# Side-chain requirements for a minibinder against a Veillonella DeoR-type protein

The surface covered by the starting minibinder is a patch of helices and loop, with exposed nonpolar side chains bordered by charged ones. It belongs to an HTH deoR-type domain-containing protein from Veillonella, and the sequence used may represent a single domain. All structures and outcomes described here are computed, and none rests on a binding experiment.

Target sequence: MSRLKKQERQKQLTEKLNITPFLTDEELASHFGVSVPTIRLDRLELGIPELRERIKAMATEHAQDEQPEPIQHEIVGELIDVTEGKQALSMLHTTPDMEDRFGYIDPQYLYAQANSLAKLVMGSTLCSAEVGNIKYKNPVESGTNLVAKAEIVRRRGDKYFIWVIIRDKIKEVFRAKFIMESVENRV

Starting binder, with 64 residues and three helices: MDLEELAASLTLEFGGEAPSPEDFADFLRAFVLLIRRHGFPNAEEARRLFERYFRGYVEELRRQ

Predicted structure:
Amino acid sequence: MSRLKKQERQKQLTEKLNITPFLTDEELASHFGVSVPTIRLDRLELGIPELRERIKAMATEHAQDEQPEPIQHEIVGELIDVTEGKQALSMLHTTPDMEDRFGYIDPQYLYAQANSLAKLVMGSTLCSAEVGNIKYKNPVESGTNLVAKAEIVRRRGDKYFIWVIIRDKIKEVFRAKFIMESVENRV
Amino acid sequence: MDLEELAASLTLEFGGEAPSPEDFADFLRAFVLLIRRHGFPNAEEARRLFERYFRGYVEELRRQ
């Protein structure tokens, strides 16, 4: 890490803590190549509170509508419909920034849409084990709306068998068969 | 395993004191909001982030 001038360091410090307020002074000092007291002086000058207060502020920023809750699932794309424990649908609009060097949507985004939706329908974002058979059937261009359907086709205890199909307007572009074991259901 | 059980296990591993229920609730809520804001974690990445941030939080509370 190259050493930055104070003003640039303080600007980057503010930006970094706006993105993730979880960073400790020790982590910030290591990142910027300065001492912990230097980071603390930067925070004092910038009016940035200590970690505990940053976390409390973030937690209370949205507290008026919610209590502290278990971790909620987040998917790649937008949820269209869900029948909890059975099936779900999502849509992902593809954009040029998702393209690989060959000009097609990087397959990682198809996988991400499918995998995140499967975990949503299973009811857990944390898996102790995961196996998948994946087929990338047709290339995808940017500006395409992709609809994914994830369906639990079988459950045996903590193991979920989840099939996902992703289609554009005309054709199937992706298919997955997942076997996922839920962490949140284990003792 | 839920995140409350993970936090308890990590606190024993770190050898520190568990945060108060209010401090843990603040941490958990902030962590959930962070994950939602930044989008997509897989389970392994989410666990690694939780462990890293929780360790730092517990250590900071101990210094106060």

Each design is made from the best one so far, the incumbent, and compared with it. Mutations always refer to the binder.

## 1. F31A+A46L

F31A+A46L is far inferior by the score to the starting design. Binder Phe31, in helix 2, only grazes target Phe22, and binder Ala46, in helix 3, has no lasting target contact. The variant cannot be placed reliably, which such sparse contacts do not explain; disturbed packing within the binder is one possibility.

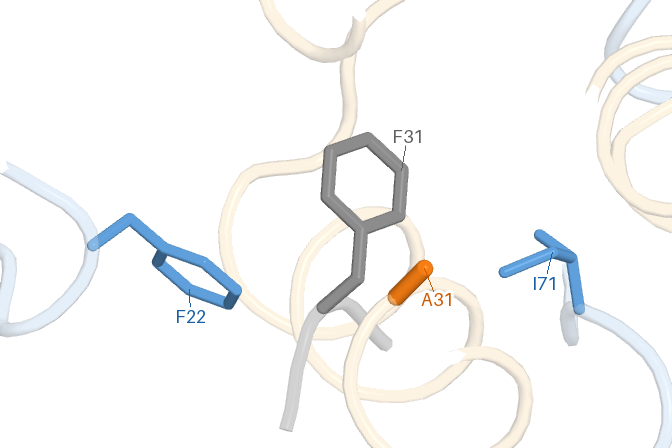
F31A overlaid on the earlier pose, with the old side chain gray, the new one orange and target Phe22 and Ile71 blue. In every panel, a dashed line is a polar contact in that particular model; the text goes by what most predictions agree on, which may be fewer bonds.

## 2. A30K

By the score, A30K is also far inferior. The original alanine in helix 2 rests against target Phe22 and Met58, whereas lysine yields no dependable pose. A long, charged side chain probably fits poorly where a methyl group meets a nonpolar surface.

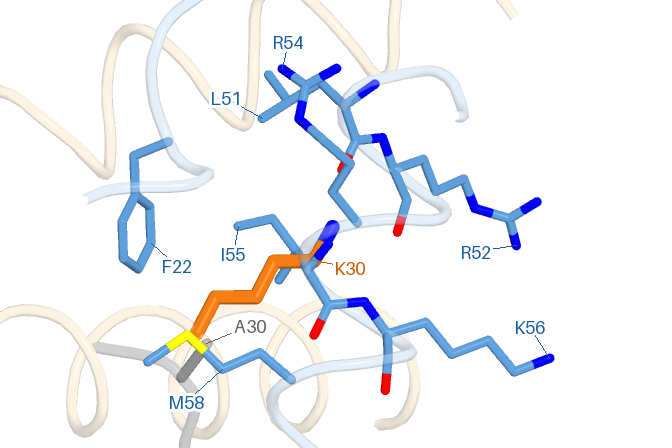
A30K overlaid on the earlier pose, near target Phe22, Ile55 and Met58.

## 3. E4Q

E4Q is superior by the score and becomes the incumbent. The glutamate in helix 1 has no stable partner, but glutamine hydrogen-bonds to target Asp81 and Gln87 and lies against Gln87 and Leu89. A neutral amide can donate a hydrogen bond to a carboxylate that would repel glutamate, which plausibly explains the gain.

The pose shifts, bringing binder Ala8 onto target Leu89 and binder Thr11 onto target Met91 and Val147, all strand residues. Some earlier contacts lapse, including the hydrogen bond from binder His38 to the backbone of target Ile19.

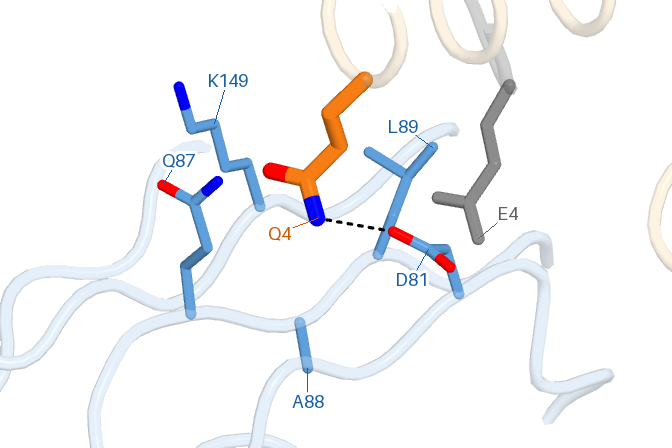
E4Q near target Asp81, Gln87 and Leu89, with the old binder overlaid on the new pose.

## 4. R63V

With R63V, the design is inferior by the score. The arginine in helix 3 forms a salt bridge with target Glu26, which valine cannot replace. The binder also moves, and its Gln4 and Ala8 lose contacts with the target's strands, suggesting that this charge pair helps to orient the whole molecule.

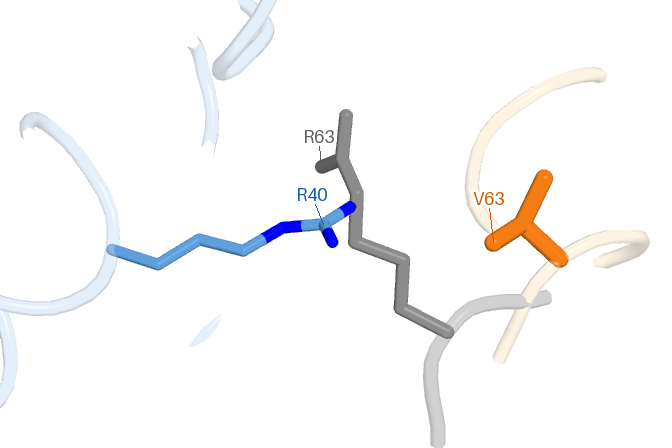
R63V and target Arg40, with the old binder overlaid on the new pose.

## 5. A8S+A30G

A8S+A30G proves inferior by the score. In the incumbent, binder Ala8 touches target Leu89, and binder Ala30 touches target Phe22, Met58 and Ala59. The variant has no trustworthy placement. Serine adds polarity at a nonpolar contact, while glycine removes a methyl group and tends to destabilize helices, so either could be responsible.

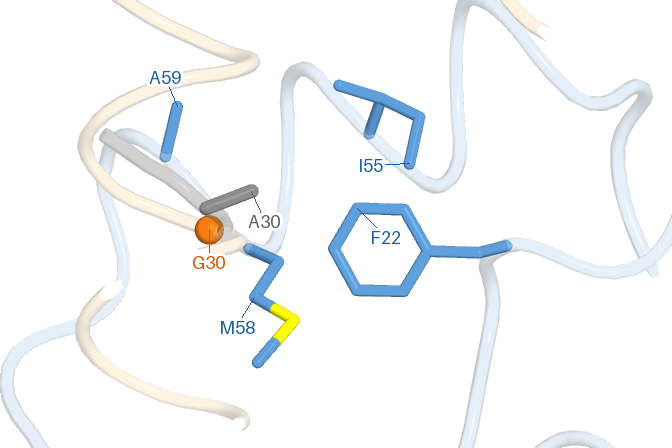
A30G overlaid on the earlier pose, near target Phe22, Ile55, Met58 and Ala59.

## 6. Y57R+E60L+R63V

The combination Y57R+E60L+R63V is inferior by the score. In helix 3, binder Tyr57 covers target Leu51 and Ile55, and binder Glu60 touches the same leucine while lying near the target's acidic Asp25 and Glu26. None of the replacements keeps a steady contact, and the pose shifts. Any relief of charge repulsion seems outweighed by the lost packing and salt bridge, although R63V is already unfavorable alone.

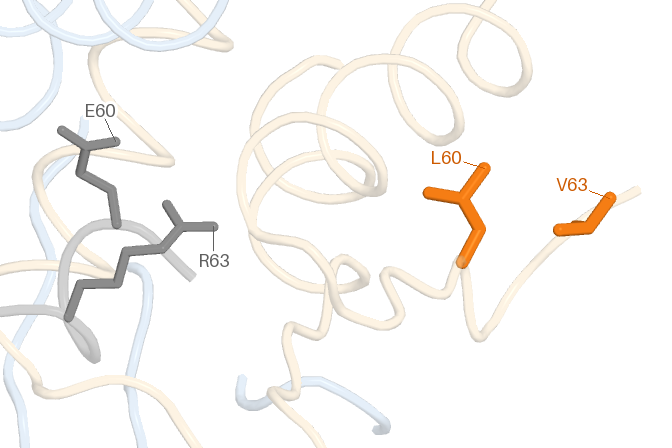
E60L+R63V, with the old binder overlaid on the new pose and no target residue near enough to draw.

## 7. V32I+L34Y+Y53S

V32I+L34Y+Y53S is superior by the score, and all three mutations are carried forward. In helix 2, binder Tyr34 keeps leucine's contact with target Phe22, adds target Pro21 and hydrogen-bonds to the backbone of target Ile19. Binder Ser53 still touches Phe22 but gives up tyrosine's hydrogen bond to target Thr20, while position 32 only skims target Asp81 before and after. Tyr34, offering both a ring and a hydroxyl, is the likeliest contributor, but its effect is not isolated.

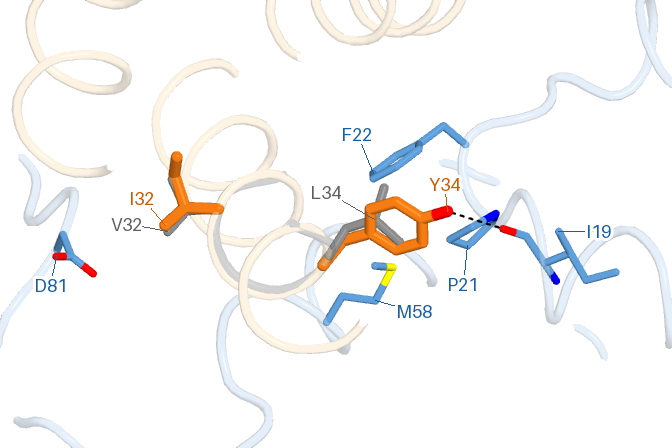
L34Y+V32I with target Ile19, Pro21, Phe22 and Asp81.

## 8. A8D+S20T+E22Q

A8D+S20T+E22Q is inferior by the score to the new incumbent. Binder Asp8 still meets target Leu89, now placing a charge against a hydrocarbon side chain. In helix 2, Gln22 forfeits glutamate's salt bridge to target Lys56 and only brushes target Glu78. Loop position 20 has no stable contact in either form, so the two changes of charge are the more plausible causes.

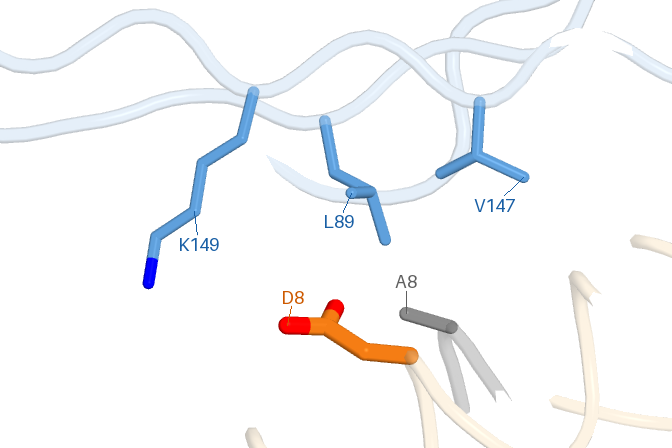
A8D beside target Leu89, Val147 and Lys149.

## 9. P21V+D26W+F27L

Judged by the score, P21V+D26W+F27L is inferior. Along helix 2, Val21 adds target Met91 to an existing contact with His93, and Trp26 spreads over target Arg52, Lys56 and Ala59 at the expense of a salt bridge to Lys56. Binder Leu27 retains target Ile55 but loses Phe22, and binder Tyr34 loses its hydrogen bond. The added packing apparently does not repay the lost polar and aromatic interactions.

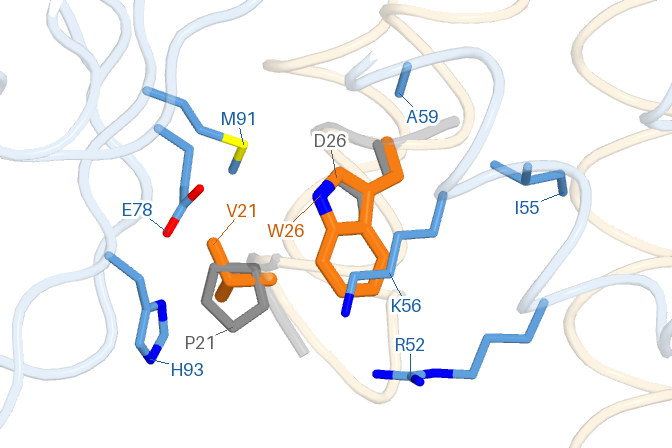
D26W+P21V with target Arg52, Lys56, Ala59, Met91 and His93.

## 10. L12P+R29V+L33I

L12P+R29V+L33I is far inferior by the score. In the incumbent, binder Leu12 lies against target Val147 and Arg167 through Lys169. Binder Arg29 hydrogen-bonds to the backbone of target Ala59 and reaches Leu79 and Ile80, while binder Leu33 also touches Ala59. No credible pose emerges for the variant. Proline may break helix 1, and valine lacks arginine's reach and hydrogen-bond donors, but these effects cannot be separated.

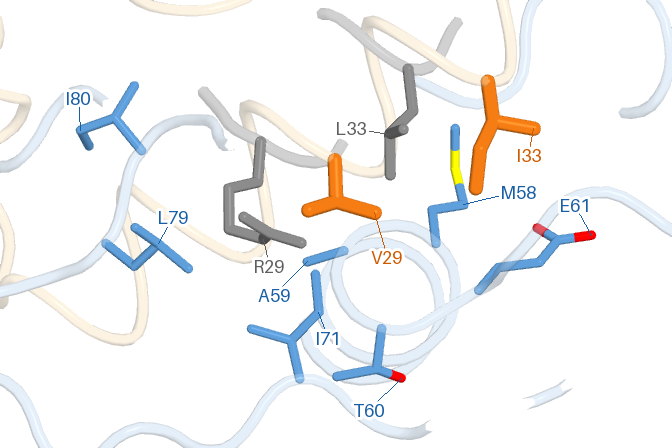
R29V+L33I overlaid on the earlier pose, near target Met58, Ala59, Leu79 and Ile80.

## 11. Q4G+G15Y+R36I

Q4G+G15Y+R36I is inferior by the score, and by a wide margin. Target Asp81 loses both its hydrogen bond from binder Gln4 and its salt bridge with binder Arg36 in helix 2. The new loop tyrosine settles on target Ile80 and Met91, and binder Arg29 now pairs with Asp81, but these contacts appear to be poor compensation for the aspartate's original partners.

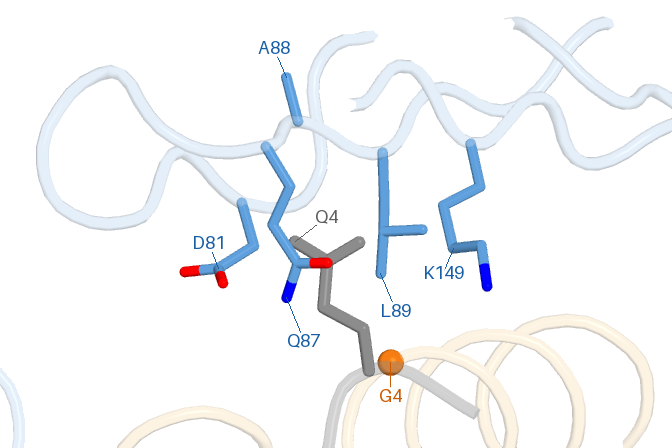
Q4G beside target Asp81, Gln87, Leu89 and Lys149.

## 12. T11F+F24W

The pair T11F+F24W is inferior by the score. In helix 1, Phe11 keeps threonine's contacts with target Met91 and Val147 and adds Asn145. In helix 2, Trp24 touches target Met91 as phenylalanine does. Binder Glu5 even gains a salt bridge to target Arg167, so the contacts leave this outcome unexplained.

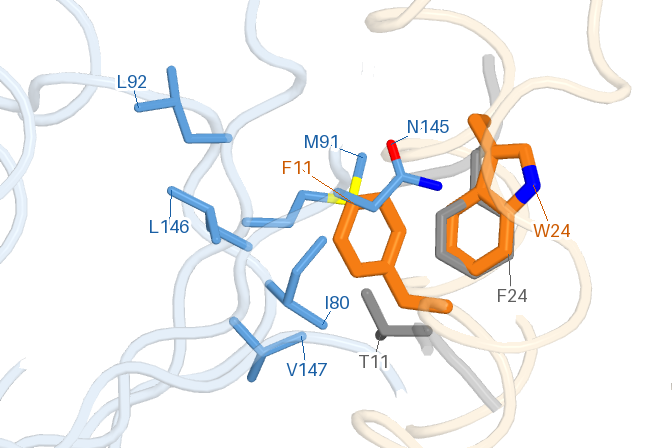
T11F+F24W with target Met91, Asn145 and Val147.

## 13. A8F+A25L+F31W

A8F+A25L+F31W is superior by the score and replaces the incumbent. Where alanine reaches only target Leu89, binder Phe8 also covers target Val147, Lys149, Ile165 and Arg167. In helix 2, Leu25 extends from target Glu78 to Ile80 and Met91, whereas Trp31 has less contact than phenylalanine with target Phe22. Binder Gln4 gains a hydrogen bond to target Thr83, though binder Arg29 loses its bond to target Ala59. Fuller nonpolar coverage of the strands is a reasonable explanation, without singling out one mutation.

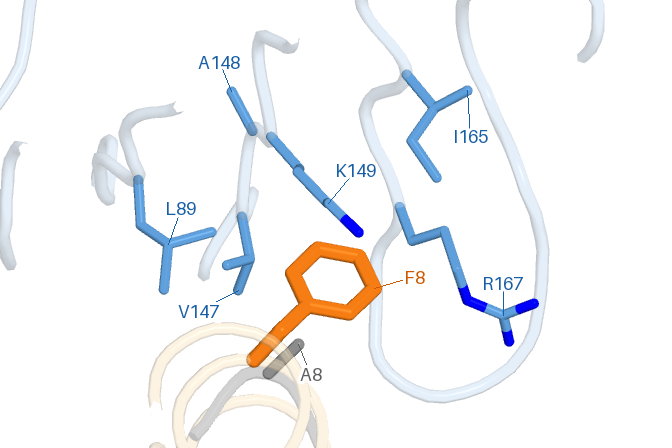
A8F among target Leu89, Val147, Lys149, Ile165 and Arg167.

## 14. Q4E

The reversion Q4E is far inferior by the score. Glutamate still touches target Gln87 and Leu89 and hydrogen-bonds to Thr83 and Gln87, but the bond to target Asp81 gives way to a close approach of like charges. Because the two side chains are almost identical in size, electrostatics is the probable cause, in agreement with design 3.

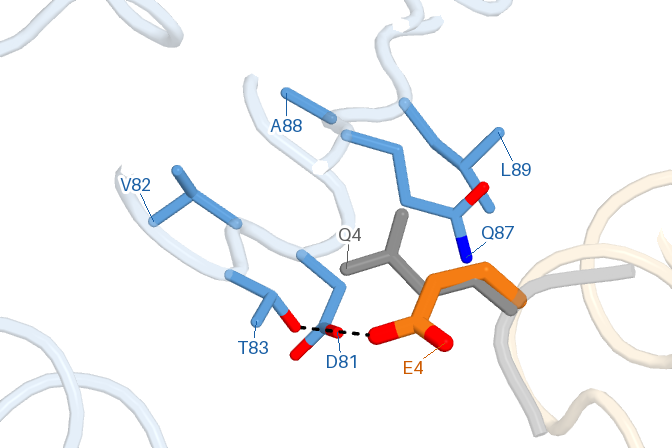
Q4E beside target Asp81, Thr83, Gln87 and Leu89.

## 15. P21L

P21L is about equivalent by the score, and the incumbent stands. Near the start of helix 2, proline's contact with target His93 is exchanged for leucine's with Met91. Binder Asp26 regains its salt bridge to target Lys56, while binder Leu25 loses some packing and binder Arg29 loses a salt bridge to target Glu78. Gains and losses appear to cancel.

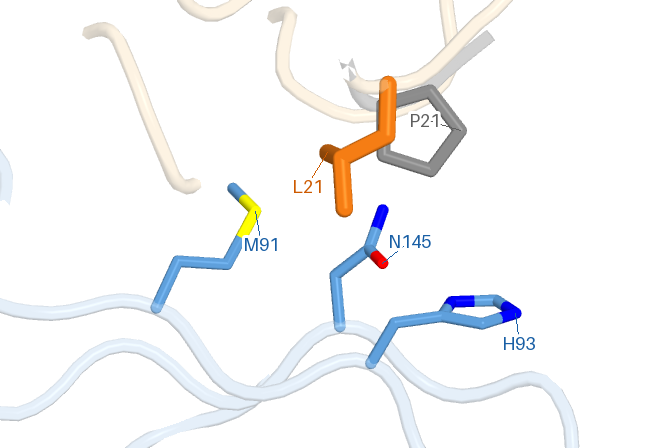
P21L near target Met91, His93 and Asn145.

## 16. G15M+G16E

By the score G15M+G16E is superior, and both loop mutations are retained. Binder Gly15 offers a backbone hydrogen bond to target Asn145, whereas methionine lies across target Met91, Asn145, Val147 and Lys169. Binder Glu16 remains peripheral like the glycine it replaces, grazing target Asn145 and now Lys169. The flexible, nonpolar methionine may extend coverage of the strands, although a contribution from glutamate cannot be excluded.

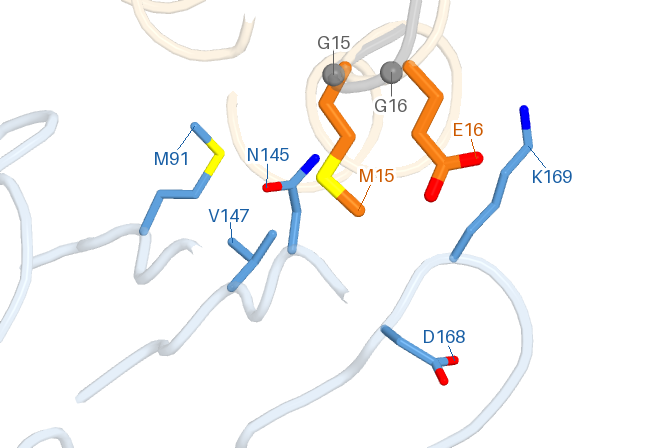
G15M+G16E with target Met91, Asn145, Val147 and Lys169.

## The resulting binder and what the predictions favor

Design 16 is the best overall, far superior by the score to the start, and its interface is predicted with confidence. It carries E4Q+A8F+G15M+G16E+A25L+F31W+V32I+L34Y+Y53S.

Final binder: MDLQELAFSLTLEFMEEAPSPEDFLDFLRAWILYIRRHGFPNAEEARRLFERSFRGYVEELRRQ

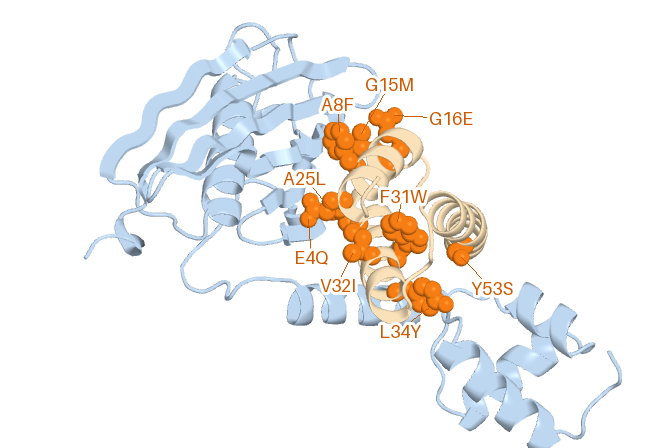
The final complex, with the target pale blue, the binder pale orange and side chains that differ from the start as orange spheres.

The predictions favor a binder that spans both the target's strands and its helical patch. The clearest preference is for a neutral hydrogen-bond donor, glutamine, at binder position 4, facing target Asp81. Large nonpolar side chains at binder positions 8, 15 and 25 appear to suit the strand surface around target Ile80, Leu89, Met91 and Val147, alongside binder Leu12, although that evidence comes from combined mutations.

On the helical patch and adjoining loop, the favored binder has a small alanine at position 30 and aromatic residues at 27, 34 and 57, covering target Phe22, Leu51, Ile55 and Met58. Its arginines at 29, 36 and 63 pair with target Glu78, Asp81 and Glu26, respectively.

The predictions disfavor glutamate at binder position 4, lysine at 30 and loss of the salt bridge at 63. More tentatively, they disfavor polar residues at 8 and the introduction of proline or glycine into the contacting helices. Added bulk is no general remedy, since designs with larger rings at 11, 24 or 26 gain contacts yet are inferior by the score.